Designing a minibinder against a ribonuclease P protein

The binder covers a surface of helices, strands and loops on the ribonuclease P protein component from an unclassified Nitrosomonadales bacterium. That surface combines a hydrophobic patch with many arginines and lysines. All structures and binding effects here are inferred by computation, not observed.

Target: MQNKEYKLLNADDFSSVFNFRKRLSSEHIFLHYAPNALGHFRIGFVVAKKMEKKAVRRNYIRRSIREVIKREIDKSLSVDIVFRVKKTYYRPDFKLIKRELIDLLERIKM

Starting binder, 68 residues: EEEEEEEEEEERIMAKLIYRAILRLKSGEYISPDGEFIIELIEDYVDDPKALDILIKLIKKYMKKQEQ

Modelled complex:
């Protein structure tokens, strides 16, 4: 999942997603999305220091989302996605976060 | 190390988005992202409360002018 092919790489990529103005929300996560023409998904993250001050925990958040997406997303879904964290979470919350992410993915409208 | 590089790149990208939004506002250009999202982004990444207050007020001022 850290392959450059599946990552939003620069400011233009992120801007394109935000400019499309589609945002889904759960307790912990905003999911912003926009269609692309690549034939596969790409993902990016916004995990601000204000939201979680410890770098180890911010990295855990990124890793936990990647793990769920890798296993649950339709890999042929032609969409750029930005996961923006609204509320920090911890390892015991993983089951809840997985459910939130699956529900958010199901709500994406192409 | 790889995770530190990823986080640094994300921060550079967010800073670039904020900077571009400010330049577009200054030039009178319509902000493609909603100005409310730019405010949310600034709130996420700017720690100094005084700087934050100034930036938010400036952005709201320029957004108001664009609506005219």
């Amino acid at each position: 999942m850290q392959n450059k092919e599946y990552k939003l790489l620069n400011a233009d990529d992120f801007s394109s997603v935000f400019n499309f103005r589609k945002r889904l929300s759960s307790e912990h996560i905003f999911l912003h999305y926009a269609p692309n023409a690549l034939g596969h998904f790409r993902i990016g993250f916004v995990v601000a220091k204000k939201m979680e001050k410890k770098a180890v925990r911010r990295n855990y958040i990124r890793r936990s989302i990647r793990e769920v997406i890798k296993r649950e997303i339709d890999k042929s879904l032609s969409v750029d996605i930005v996961f923006r964290v609204k509320k920090t979470y911890y390892r015991p919350d993983f089951k809840l976060i997985k459910r939130e992410l699956i529900d958010l993915l199901e709500r994406i409208k192409m | 190390e790889e995770e530190e590089e990823e986080e640094e790149e994300e921060e550079r990208i967010m800073a670039k988005l904020i900077y571009r939004a400010i330049l577009r506002l200054k030039s009178g250009e319509y902000i493609s992202p909603d100005g409310e999202f730019i405010i949310e982004l600034i709130e996420d990444y700017v720690d100094d409360p005084k700087a934050l207050d100034i930036l938010i007020k400036l952005i709201k001022k320029y957004m108001k002018k664009q609506e005219q």

Each candidate changes the binder and is compared with the reference, the best design so far.

Are E9->V, E11->Y and Y45->F likely to harm binding? Result: no, they are predicted to be about neutral, and the reference stays. Position 11 gives up its salt bridge to target K49, while F45 rests against target V46 and A48 just as the tyrosine does. V9, like the glutamate, only grazes target L9. The K49 bridge and the tyrosine hydroxyl both look dispensable here.

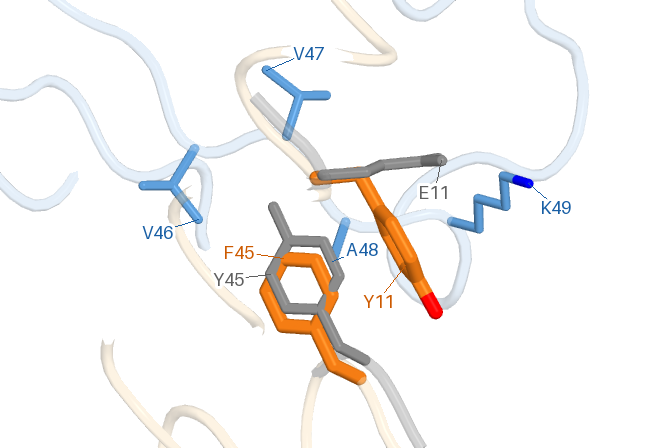
Y45->F and E11->Y near target V46, A48 and K49, with old side chains gray, new ones orange and target residues blue. Throughout, dashed lines are the polar contacts of just the one model drawn; the text goes by what most predictions agree on, which may be fewer bonds.

Are E6->H, L17->E and P33->Y tolerated? Result: no, predicted affinity falls sharply, and no reliable bound pose emerges. In the reference, E6 pairs with target R66, L17 lies against target A11, S15 and F18, and P33 is peripheral. Putting a charge on that largely nonpolar patch is a plausible cause, though the changes cannot be separated.

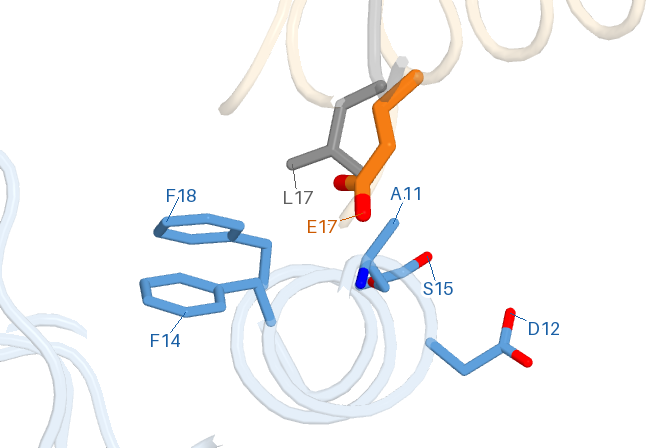
L17->E, overlaid on the earlier pose, near target A11, S15 and F18.

What is the binding outcome of L17->I? Result: a predicted improvement, making this the reference. Isoleucine keeps target A11 and F18 but leaves S15. Binder E10 now touches target V46 and hydrogen bonds to the backbone of V47, so the branched side chain may seat the first helix better.

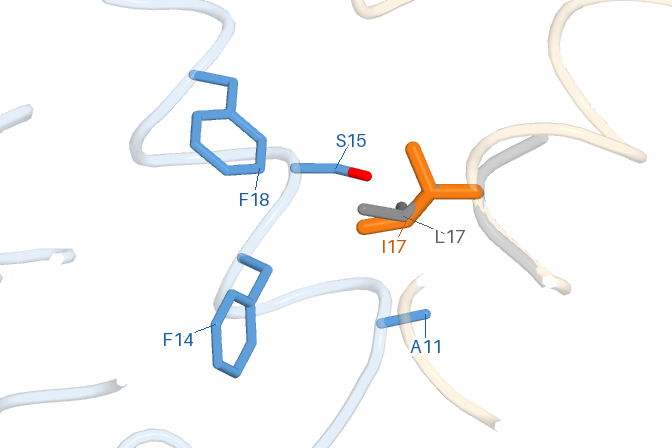
L17->I beside target A11, F14, S15 and F18.

Do E3->N, L41->W and D47->M reduce affinity? Result: yes, greatly in the prediction, which finds no dependable pose. Asparagine cannot make E3's salt bridge to target R63, and tryptophan adds bulk where L41 only brushes target R84. Either could matter, while D47 has no stable contact to lose.

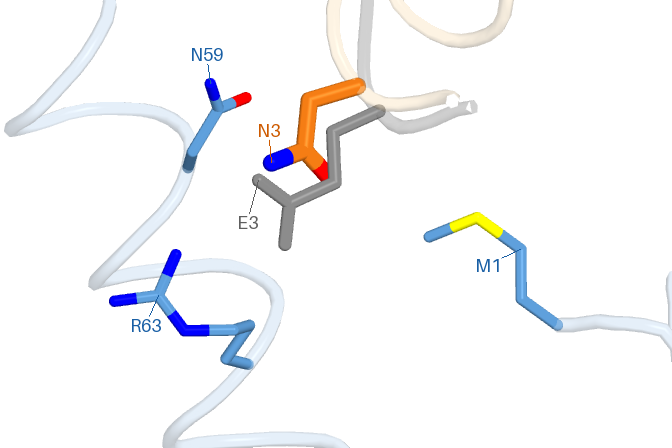
E3->N near target N59 and R63.

E10->R, R20->Y and D44->Y: keep or toss? Result: toss, as predicted binding is much worse. E10's salt bridge to target R62 gives way to a positive charge beside R62 and R66, which probably repels them. Y20 loses the bridge to target D12, and Y44 leans on target R84 without aspartate's charge pairing.

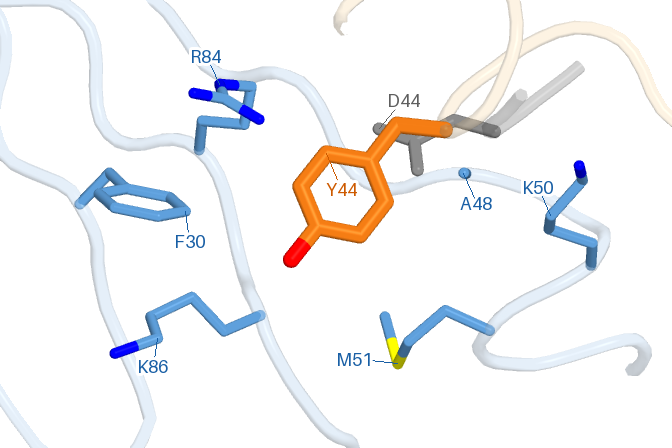
D44->Y near target A48, K50 and R84.

Are E2->Y, K16->E and I17->W likely to be harmful? Result: no, they are predicted to help, and all three enter the reference. Position 2 still skims the target, and position 16 still meets target A11. W17 spreads over target F14, S15 and F18 and hydrogen bonds to S15. Binder R24 and Y30 gain hydrogen bonds to target S15 and N19, respectively. The broad ring is an appealing explanation, but it is not tested alone.

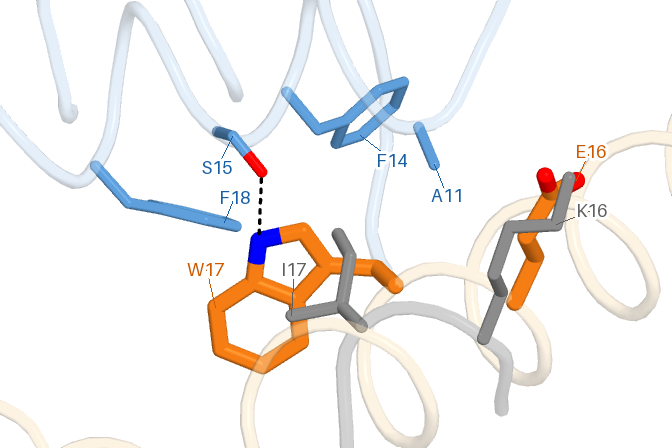
I17->W and K16->E beside target A11, F14, S15 and F18.

Is F37->I tolerated without loss of affinity? Result: no, the predicted loss is large. In the second helix, F37 sits against target F18 and H32, which isoleucine scarcely reaches. Binder E10 also loses its hold on target V46 and V47, suggesting that the ring helps position the whole binder.

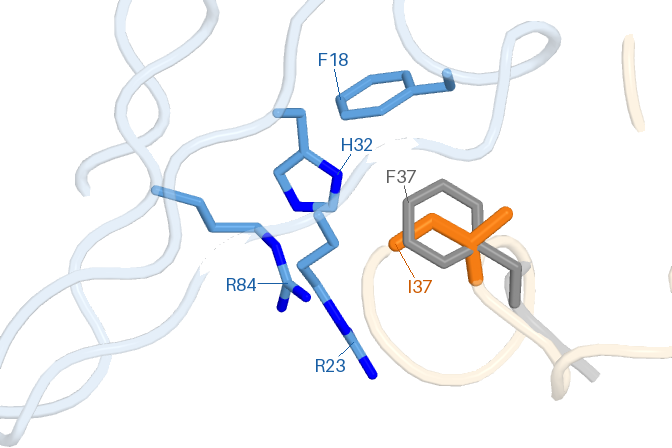
F37->I among target F18, R23, H32 and R84.

What do E3->R, E10->A and E40->A do to binding? Result: a steep predicted reduction, with no trustworthy pose. These glutamates pair with target arginines: E3 with R63, E10 with R62, and E40 with R23 and R84. Removing all three acids and adding a base probably spoils the charge match.

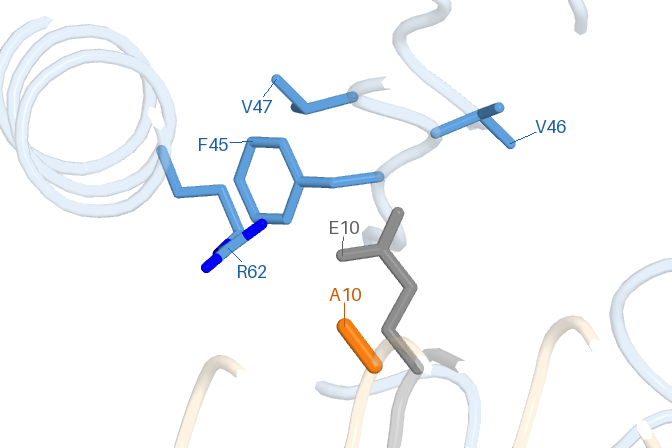
E10->A near target F45, V46, V47 and R62.

Does I13->K reduce affinity? Result: yes, predicted affinity drops heavily. I13 nestles against target N10 and F14. Lysine touches target L9 and F14 and hydrogen bonds to the backbone of L8, but binder E10 loses its contacts with target V46, V47 and R62. A new hydrogen bond seems poor compensation for disturbing that neighbor.

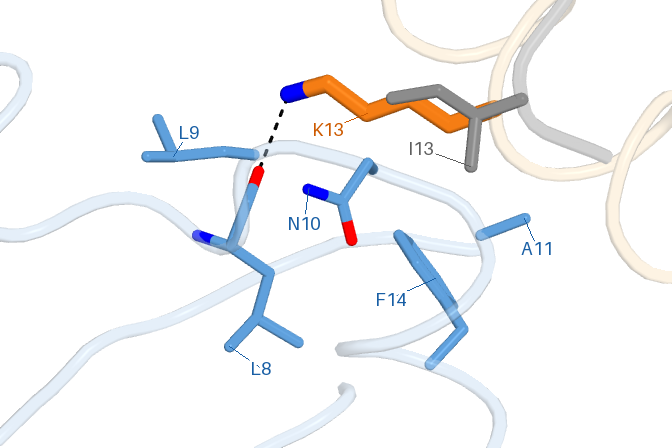
I13->K beside target L8, L9, N10 and F14.

E7->L, E11->N and P33->N: keep or toss? Result: toss, because modelled binding worsens greatly. L7 touches target A55 and N59 but forfeits salt bridges to R58 and R62. N11 loses target K49, and N33 makes no lasting contact. Since the K49 bridge was lost earlier without evident cost, position 7 is the likelier cause.

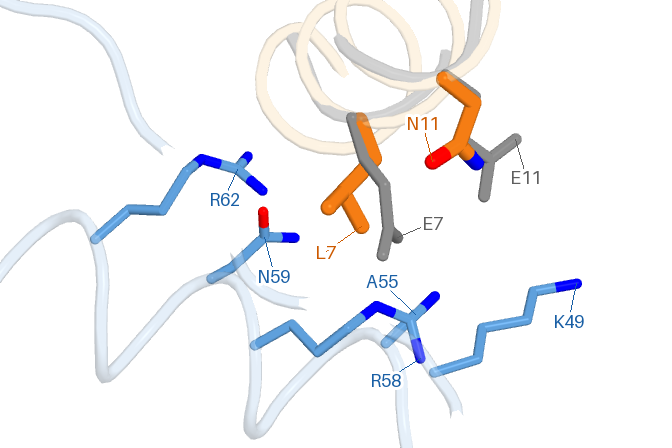
E7->L and E11->N near target K49, A55, R58, N59 and R62.

Is R24->N likely to be harmful? Result: yes, predicted binding is weaker. R24 bridges to target D12 and hydrogen bonds to S15, while the shorter, neutral asparagine does neither. Binder Y30 and D34 also let go of target N19 and R21. On this basic surface, D12 offers a spot where a positive side chain fits.

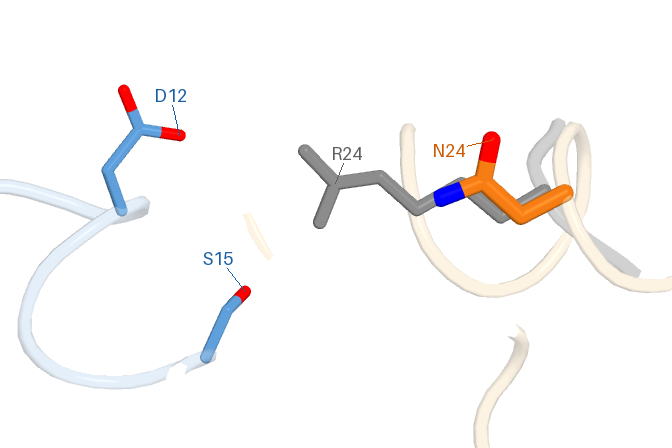
R24->N near target D12 and S15.

Are E9->R, D44->L and D48->N tolerated? Result: yes, and predicted affinity improves greatly, so this becomes the reference. L44 trades a salt bridge with target R84 for nonpolar contact with A48. R9 lies against target L9, though it brings a like charge near K7, which now pairs with binder E1 instead of E9. N48 stays clear of the target. Binder I13 and M14 gain contact with target L9 and F18, respectively, while W17 loses its hydrogen bond. Better hydrophobic packing may explain the gain, but no one change can claim it.

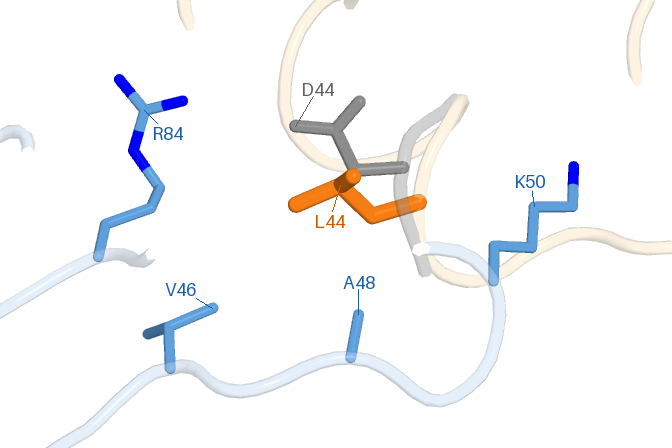
D44->L near target V46, A48, K50 and R84.

What is the outcome of F37->I in this new reference? Result: a large predicted reduction. Isoleucine reaches target F18 but misses H32, and binder L41 and Y45 lose target R84 and A48. The smaller side chain seems to loosen the second helix.

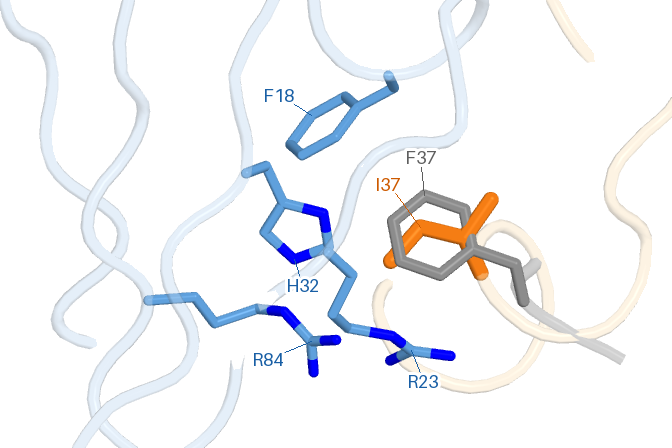
F37->I in the updated reference, near target F18, R23, H32 and R84.

Does I13->R reduce affinity? Result: yes, severely in the prediction, leaving no credible pose. I13 is now surrounded by target L9, N10, A11 and F14. Together with the lysine result, this suggests that a long, positive side chain is a poor fit there.

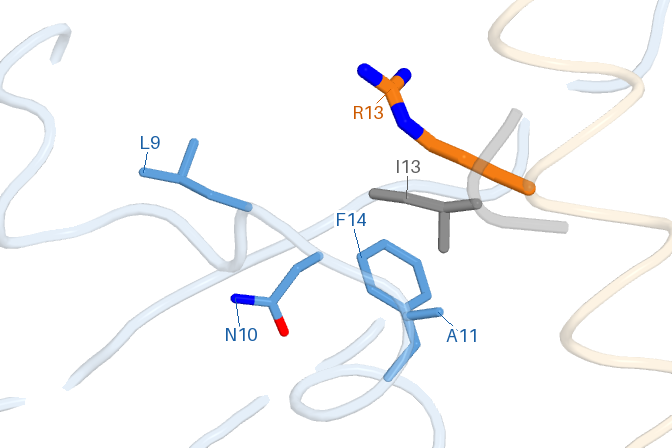
I13->R, overlaid on the earlier pose, near target L9, N10, A11 and F14.

F37->I, E43->F and K60->I: keep or toss? Result: toss, as computed binding is far worse. I37 touches both target F18 and H32 this time, position 43 keeps its backbone hydrogen bond to target K50, and position 60 stays off the interface. Binder L41 loses target R84, but the contacts explain little. F37->I is the suspect, given its effect alone.

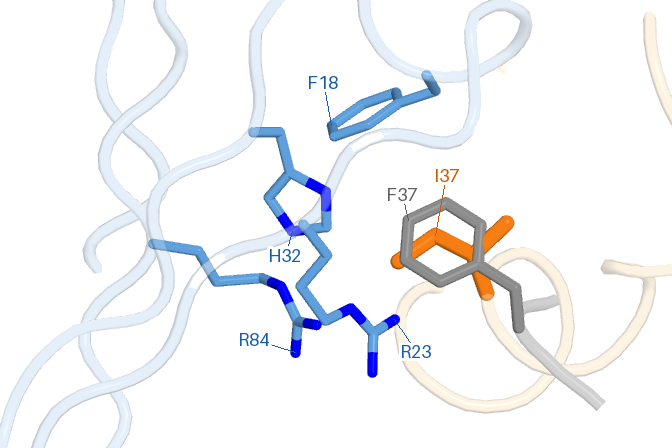
F37->I, from the three-change candidate, near target F18, R23, H32 and R84.

Are E7->D, E10->R and E43->N likely to be harmful? Result: yes, very harmful in the prediction, with no convincing pose. Aspartate shortens the reach toward target R58 and R62, and R10 again reverses a charge facing R62. Position 43 binds target K50 through the backbone, so its side chain probably matters less.

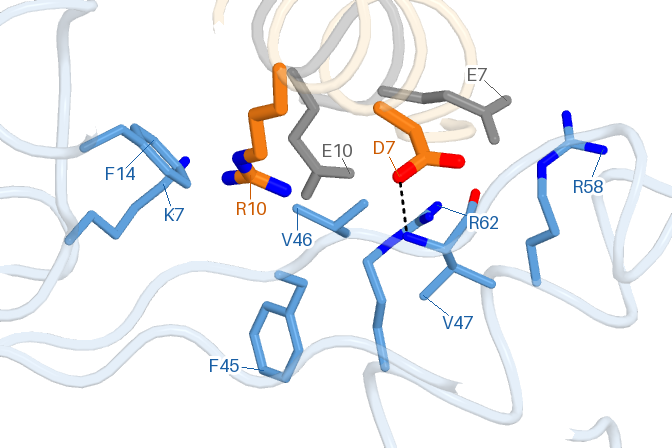
E7->D and E10->R near target F45, R58 and R62.

Is E3->D tolerated without loss of affinity? Result: no, predicted affinity declines. Aspartate keeps the contact with target N59 but loses the salt bridge to R63. The charge is unchanged, so being one carbon shorter appears to be the problem.

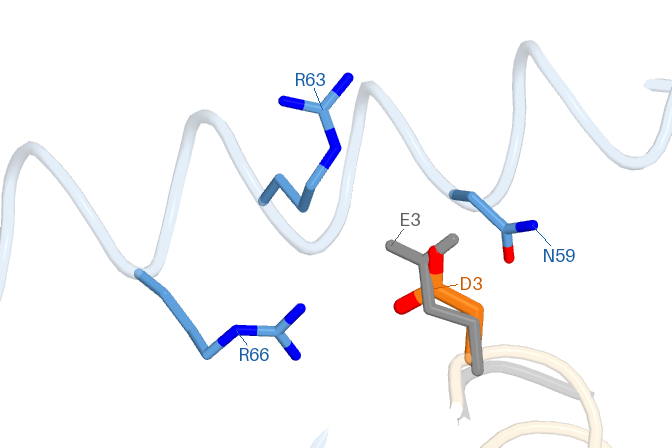
E3->D near target N59, R63 and R66.

What is the binding outcome of E36->P, V46->S and K60->I? Result: a major predicted reduction, with no reliable pose. Neither E36 nor K60 holds the target, and binder V46 uses a backbone hydrogen bond to target K50. Proline may distort the second helix right beside F37, though the contacts cannot settle this.

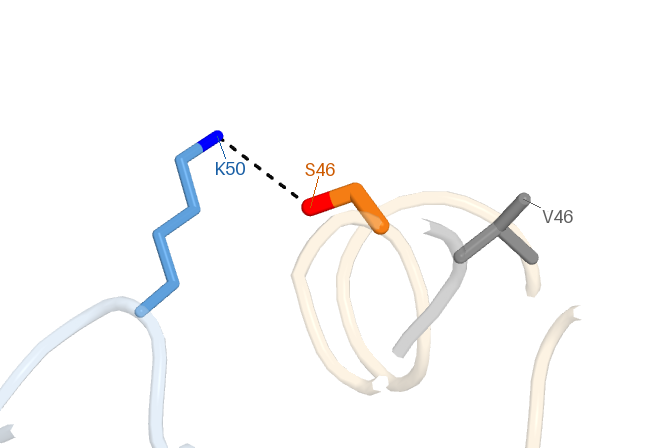
Binder V46->S near target K50.

The best design is the candidate that introduces E9->R, D44->L and D48->N, carrying E2->Y, K16->E and W17 from earlier. It has a confidently modelled interface and is predicted to bind far better than the start.

Final binder: EYEEEEEEREERIMAEWIYRAILRLKSGEYISPDGEFIIELIELYVDNPKALDILIKLIKKYMKKQEQ

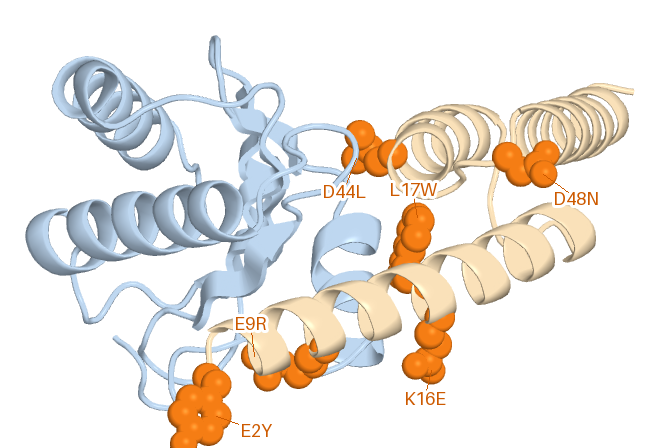
The final complex, with the target pale blue, the binder pale orange and side chains that differ from the start as orange spheres.

The predictions favor a hydrophobic center bordered by matched charges. Binder I13, M14, W17 and F37 cover the patch around target F14 and F18, with the strongest evidence for keeping isoleucine at 13 and the aromatic ring at 37. Position 17 suits a hydrophobic side chain, and L44 and Y45 extend the packing to target A48. Around this center, the predictions favor glutamates at 3, 7, 10 and 40 facing target arginines, though only position 3 is tested alone, and arginine at 24 toward target D12 and S15. They argue against charges at 13 and 17, a shorter acid at 3, a positive charge at 10 and, more tentatively, proline within the second helix.